Nanobody variants against a DUF2187 protein from Secundilactobacillus

The surface this nanobody covers on its target, a DUF2187 domain-containing protein from Secundilactobacillus, consists of several strands, their adjoining loops and a short helix. It mixes lysines and an arginine with tyrosines, small polar groups and some aliphatic side chains.

Target sequence: MNIGDEVSFKLDGESFTGFIDKAYQNSYMVTFKADNPEIVDKYHDRVVINNKKLTLIKAAPQPEVDPEADDSSEDEEK

Starting nanobody: QVQLVESGGGLVQAGGSLRLSCAASGLTDDYYTMAWFRRAPGKEREFVAAIDWNGDDTYYADSVKGRFTISRDHAKNTVSLQMNSLRPEDTAVYYCAAGANQAYDTFPDASNYDYWGQGTRVTVSA

Here is the predicted structure of the unmutated complex.
Amino acid sequence: MNIGDEVSFKLDGESFTGFIDKAYQNSYMVTFKADNPEIVDKYHDRVVINNKKLTLIKAAPQPEVDPEADDSSEDEEK
Amino acid sequence: QVQLVESGGGLVQAGGSLRLSCAASGLTDDYYTMAWFRRAPGKEREFVAAIDWNGDDTYYADSVKGRFTISRDHAKNTVSLQMNSLRPEDTAVYYCAAGANQAYDTFPDASNYDYWGQGTRVTVSA
């Protein structure tokens, strides 16, 4: 899992989805939105969760390695 | 700028008690979990206790359960560790730490905490 990935997780028995914002050694900080006032009061909009409690929903776009544009890269004429 | 300042360390006999305090500044606009870690001479840092930002949830290492109590004064942005029934193996430098909101079993992992105090020394004599 990487920064920007969309993940699912549970807090106090309720399910959420959010996005990985920071990586720690064994955990991630995930940003999310909640409507439940108790969850908002306890966690606000971000939470540190062990990587084993996260499920990947969608990987962030990875930087593409351009395998080589065959290269019609223009020469700079300047 | 975030500052965490510990106090209350010292020398105490086995079976005695100490109360550590940690004053936080610069955290007033964010929700934070606060924790105590300790490092004995020649050993790795180990988790002692944690408390969530609103004081509802507390967590303890098995080695200190029933002897130590973490508490929080929200109005003063302080966290305290009451240490009772102290043993020589509790001898360590105790560090206050603060990090983003924590869930489940993330409290014991020191790498999850962004801010650290300088430490306060506790010596428990036999």

Residues are numbered sequentially along each chain, not by an antibody scheme. All structures and effects on binding described here come from a prediction model, and none from experiment.

In the starting complex, the binder's CDR3 lies along the target strand containing V48, while CDR1 and CDR2 meet the helix and the loop after it, from D41 to H44. Each candidate is built from and compared with the reference, the best design up to that point.

The first candidate carries N101A in CDR3 and ranks far lower than the start. The asparagine rests against target Y43 and hydrogen bonds to its backbone, while its own main chain pairs with target V48. With alanine, the model cannot place the binder reliably, suggesting that the amide helps anchor the loop.

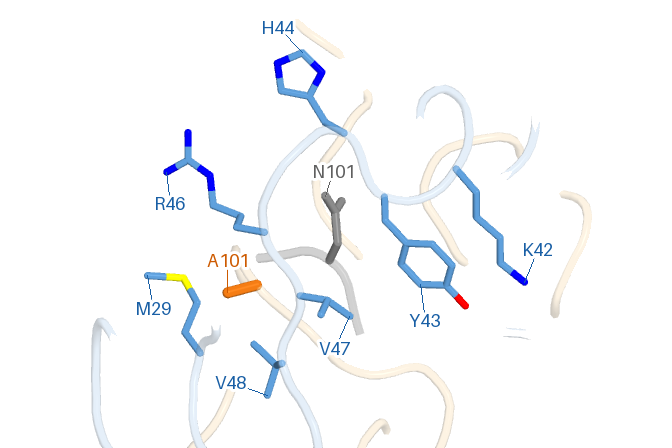
N101A laid onto the earlier pose, with the old side chain gray, the new one orange and target residues, including Y43 and V48, blue. These views use one predicted model apiece and draw its polar contacts as dashes; the discussion ignores those that don't recur across predictions.

Combining W53Y in CDR2 with S111L in CDR3 leaves predicted affinity about the same. The tryptophan hydrogen bonds to the backbone of target D41 and K42, whereas tyrosine finds no consistent partner. Leucine settles against target Q25, which serine only grazes. The effects may cancel or both be small, and neither mutation is kept.

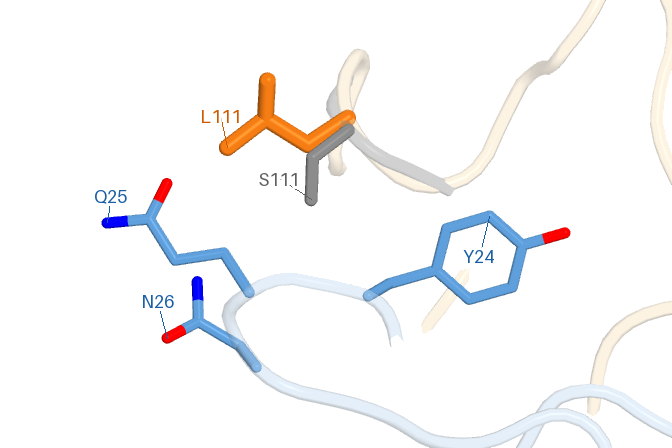
S111L beside target Y24, Q25 and N26.

With D52R in CDR2, predicted affinity increases. The aspartate hardly reaches target K42, but arginine lies against both K42 and Y43. Nearby, binder W53 loses its contacts and N54 gains a hydrogen bond to the backbone of target D41; in CDR3, D105 meets target K53. The added packing apparently outweighs having a positive charge near K42. This becomes the reference.

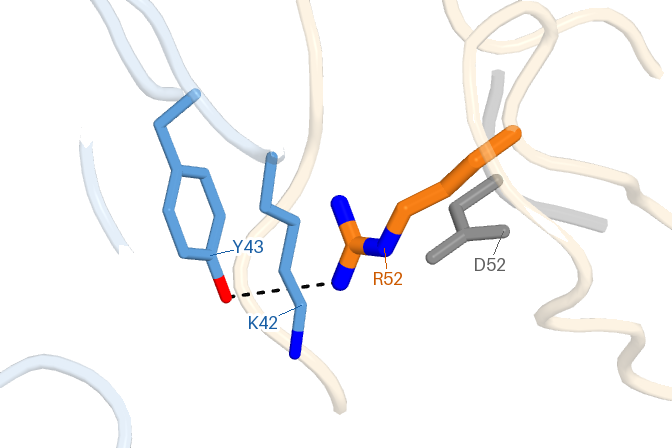
D52R with target K42 and Y43.

The pair R52I and D114E ranks lower. Isoleucine still touches target K42 but loses Y43. In CDR3, glutamate preserves the aspartate's salt bridge to target K22, but not its hydrogen bond and packing with Y24. Each mutation gives up a tyrosine contact, so either could be responsible.

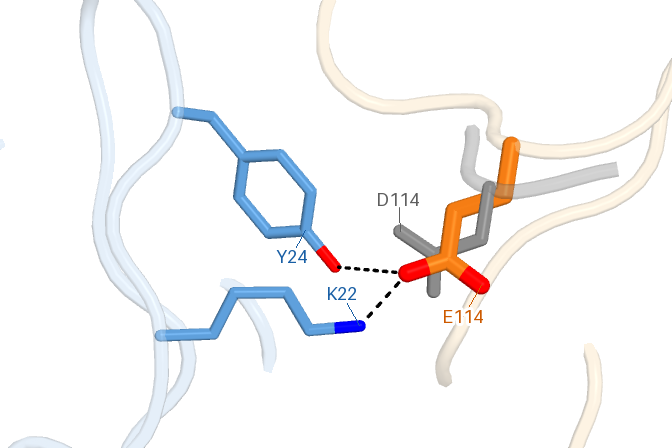
D114E with target K22 and Y24.

Next come A100E and Y104L, both in CDR3, and the candidate ranks higher. Glutamate keeps the alanine's contact with target M29 and adds a salt bridge to R46, a plausible source of the gain. At binder position 104, the tyrosine has no stable contact by this stage, and neither does leucine. Although some packing on target V48 and K53 is lost elsewhere, both mutations pass into the reference.

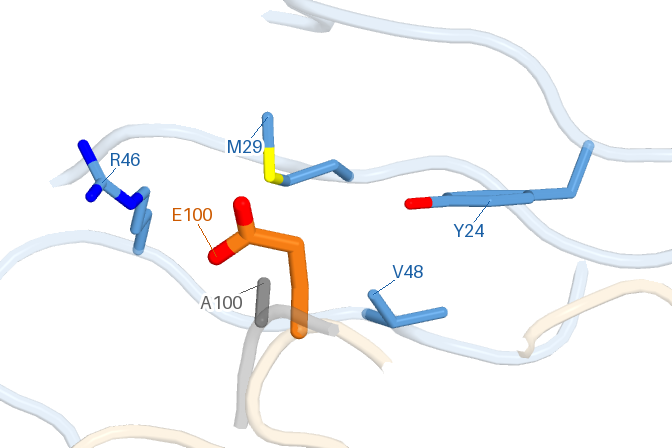
A100E among target Y24, M29, R46 and V48.

The reversion E100A decreases predicted affinity sharply. It removes the carboxylate that pairs with target R46, and no dependable binding mode remains. Since binder L104 is still present, this points to glutamate as the useful half of the previous pair. The contacts do not explain why alanine fares so much worse here than in the earlier designs.

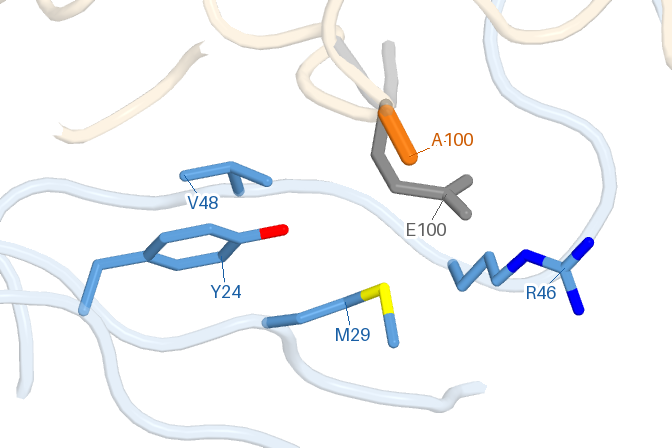
E100A laid onto the earlier pose, near target M29 and R46.

A candidate with E100I and D109Y ranks far lower. Isoleucine makes nonpolar contact with target M29, R46 and V48, but cannot form the salt bridge. Tyrosine gives up the aspartate's hydrogen bond to target N26 and only brushes N50. Extra packing seems not to repay these polar losses, though their separate costs are unknown.

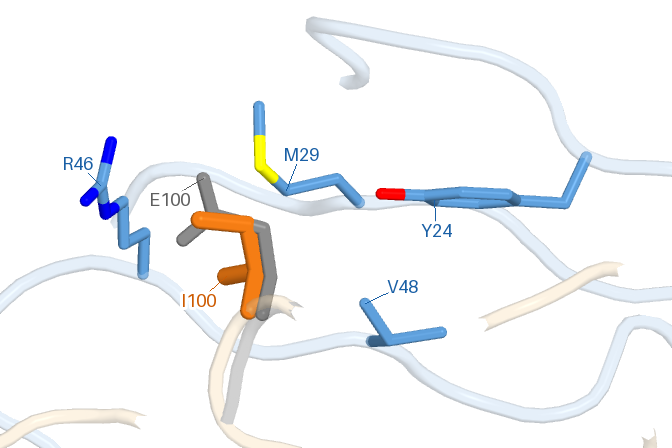
E100I among target Y24, M29, R46 and V48.

Predicted affinity decreases steeply with A103R and S111I together. Binder A103 pairs backbone to backbone with target V48, while S111 only skirts the loop from Y24 to N26. The mutant has no trustworthy placement. Arginine may crowd the backbone pairing, but it is not tested alone.

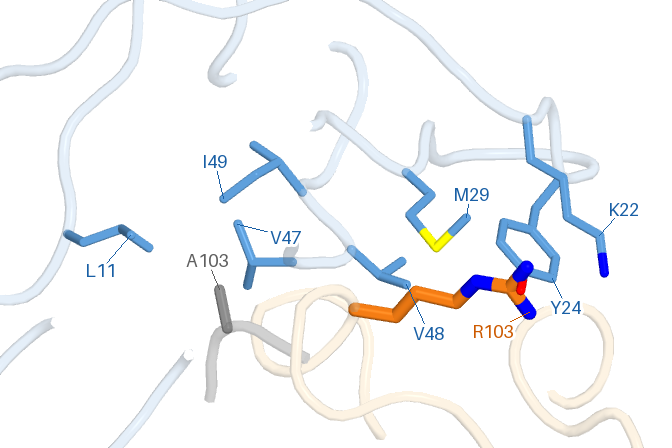
A103R laid onto the earlier pose, near target V47, V48 and I49.

R52L with N101P ranks far lower, and the complex is again poorly defined. Leucine replaces the arginine lying on target K42 and Y43. Proline lacks both the side-chain amide, here bonded to the backbone of target K42, and a backbone NH, so it could also upset the pairing with V48. Either mutation may contribute.

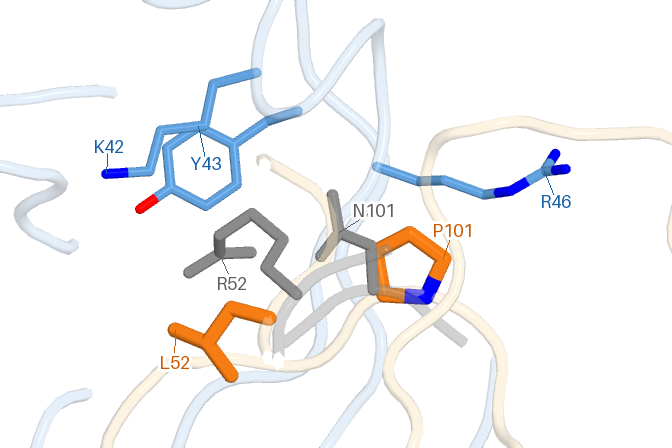
N101P and R52L laid onto the earlier pose, with target K42, Y43 and R46.

Q102L, in CDR3, increases predicted affinity. Both side chains rest on target V48, but leucine is the more natural partner for a valine. Its neighbours adjust too: binder N101 now hydrogen bonds to the backbone of target Y43 and R46, and binder R52 bonds to Y43 while its charge no longer sits close to K42. Binder N54 loses its bond to target D41, and E100 its packing on M29. The gain may reflect better seating of the whole loop, and this candidate becomes the reference.

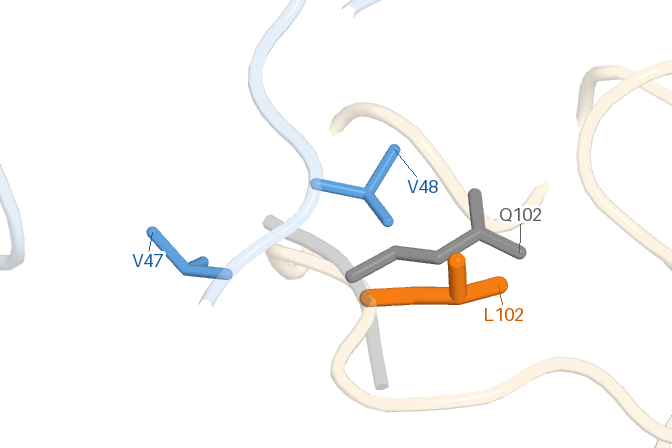
Q102L beside target V47 and V48.

S111G makes little difference to the ranking. The serine now leans on target Q25, while glycine only skims Y24, so this contact appears dispensable. The reference keeps serine.

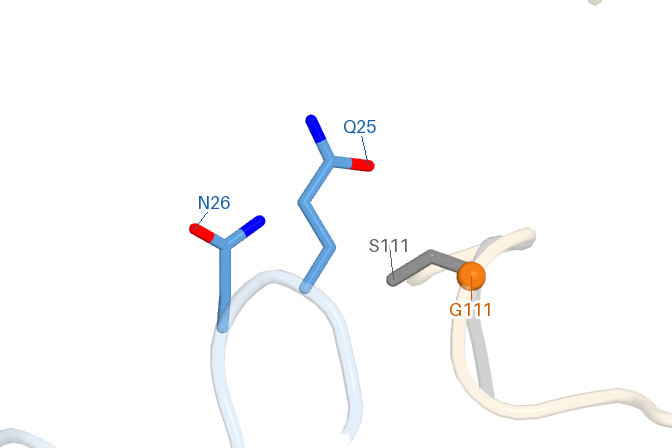
S111G near target Q25 and N26.

With D105E, predicted affinity is essentially unchanged. Aspartate forms a salt bridge with target K53, which the longer glutamate scarcely contacts. That ion pair probably contributes little, and the mutation is not carried forward.

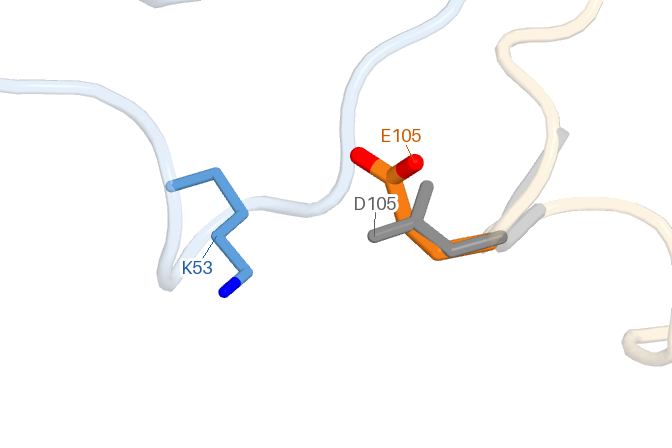
D105E with target K53.

L104V ranks level with the reference and is set aside. Both side chains make only glancing contact with target Y43, so there is presumably little to lose by shortening the leucine.

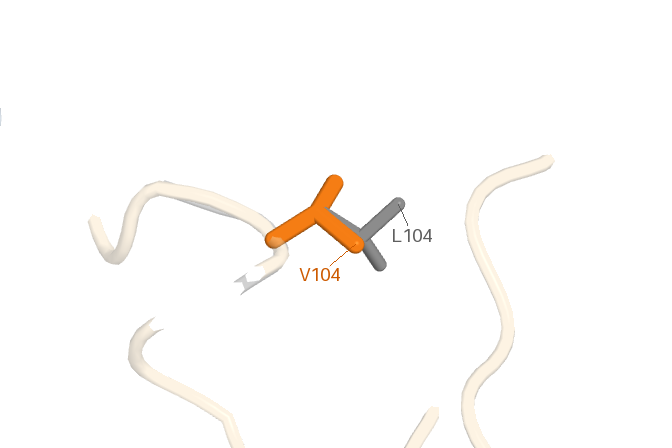
L104V, with no target residue close enough to be drawn.

For N101T, predicted affinity decreases greatly. The asparagine lies against target R46 and bonds to the backbone there and at Y43; with threonine, the model finds no convincing complex. A shorter, branched polar group apparently cannot replace the amide, in keeping with the alanine and proline candidates.

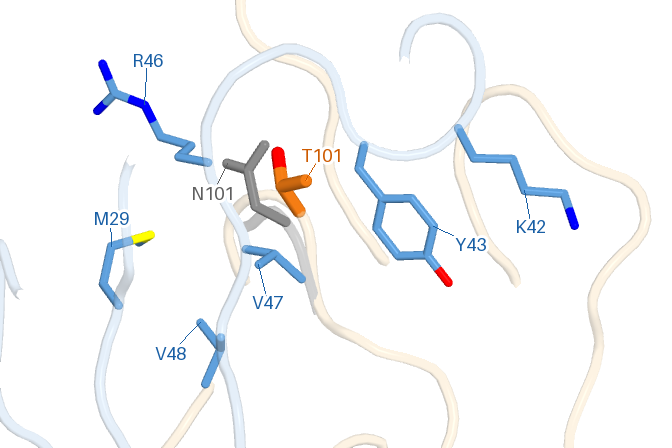
N101T laid onto the earlier pose, near target Y43, R46 and V48.

The N112F candidate ranks far lower. This CDR3 asparagine hydrogen bonds to target S27, whereas phenylalanine presses against N26, S27 and V48. Around it, binder D109 and D114 lose their hydrogen bonds to target N26 and Y24, and binder S111 leaves Q25. The ring seems to disrupt a closely fitted polar patch.

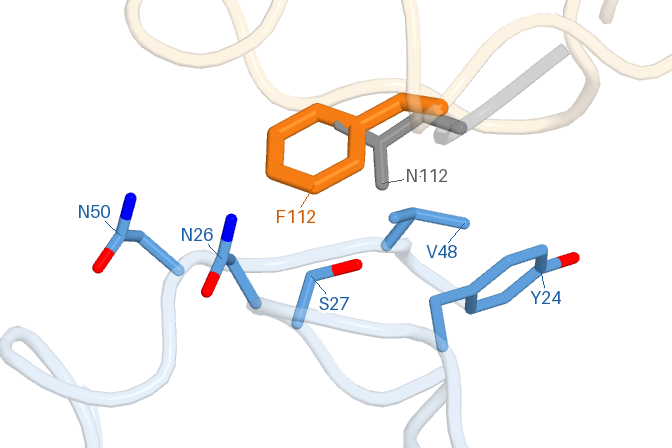
N112F among target Y24, N26, S27 and V48.

D57S, in CDR2, leaves predicted affinity about where it is. Serine loses the salt bridge to target K42 and makes no lasting contact, while binder N54 regains its bond to the backbone of target D41, perhaps in compensation. The aspartate stays.

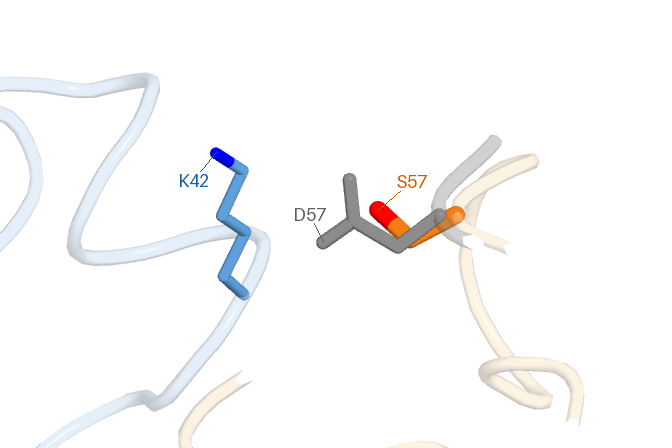
D57S with target K42.

Introducing R52V ranks the design far lower. Arginine lies along target K42 and Y43 and hydrogen bonds to the tyrosine, while valine holds on to neither. Reach probably matters here, which also fits the lower-ranked designs carrying aspartate, isoleucine or leucine.

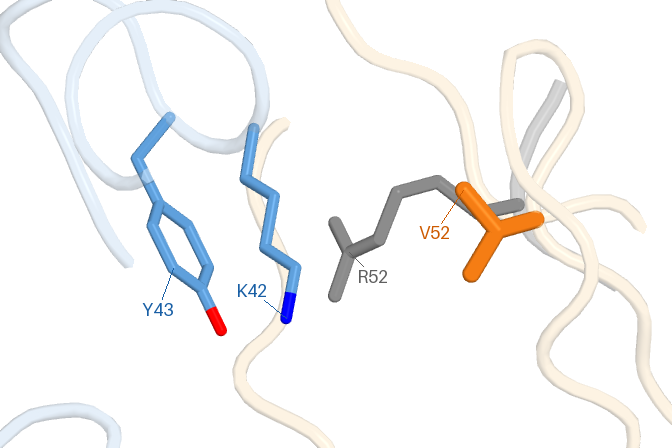
R52V with target K42 and Y43.

The best design overall is the Q102L candidate, which carries D52R, A100E, Q102L and Y104L relative to the start. It ranks far higher than the starting nanobody, and its interface is predicted with confidence.

Final sequence: QVQLVESGGGLVQAGGSLRLSCAASGLTDDYYTMAWFRRAPGKEREFVAAIRWNGDDTYYADSVKGRFTISRDHAKNTVSLQMNSLRPEDTAVYYCAAGENLALDTFPDASNYDYWGQGTRVTVSA

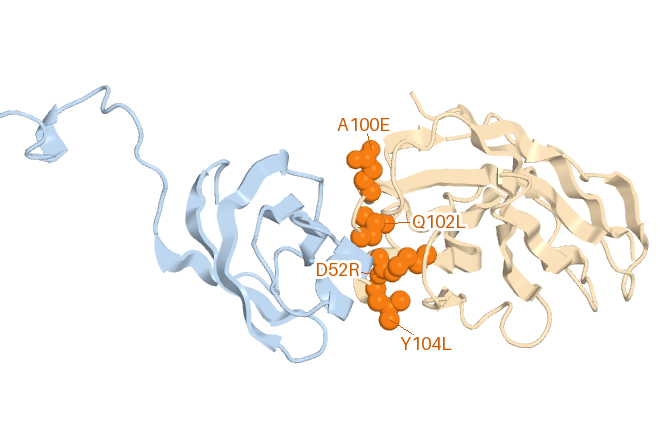
The final complex, with the target pale blue, the binder pale orange and the side chains that differ from the start as orange spheres.

Against this target, the predictions favor a CDR3 that pairs its backbone with target V48 through binder positions 101 and 103. They prefer asparagine at 101 to bond to the target backbone, leucine at 102 to cover the valine, and probably a small residue at 103. Glutamate is favored at binder 100, likely because of target R46, although that salt bridge is not among the final model's steady contacts. In CDR2, arginine at 52 supplies the length and hydrogen bonding to engage target Y43.

On the other flank, the predictions favor compact polar residues, binder D109, N112 and D114, facing target N26, S27, K22 and Y24, though only N112 is tested alone. Binder positions 57, 104, 105 and 111 each tolerate a substitution, so not every modelled salt bridge is needed. The changes to avoid are replacing N101, putting aliphatic residues at 52 or 100, and forcing an aromatic ring into the polar patch around 112.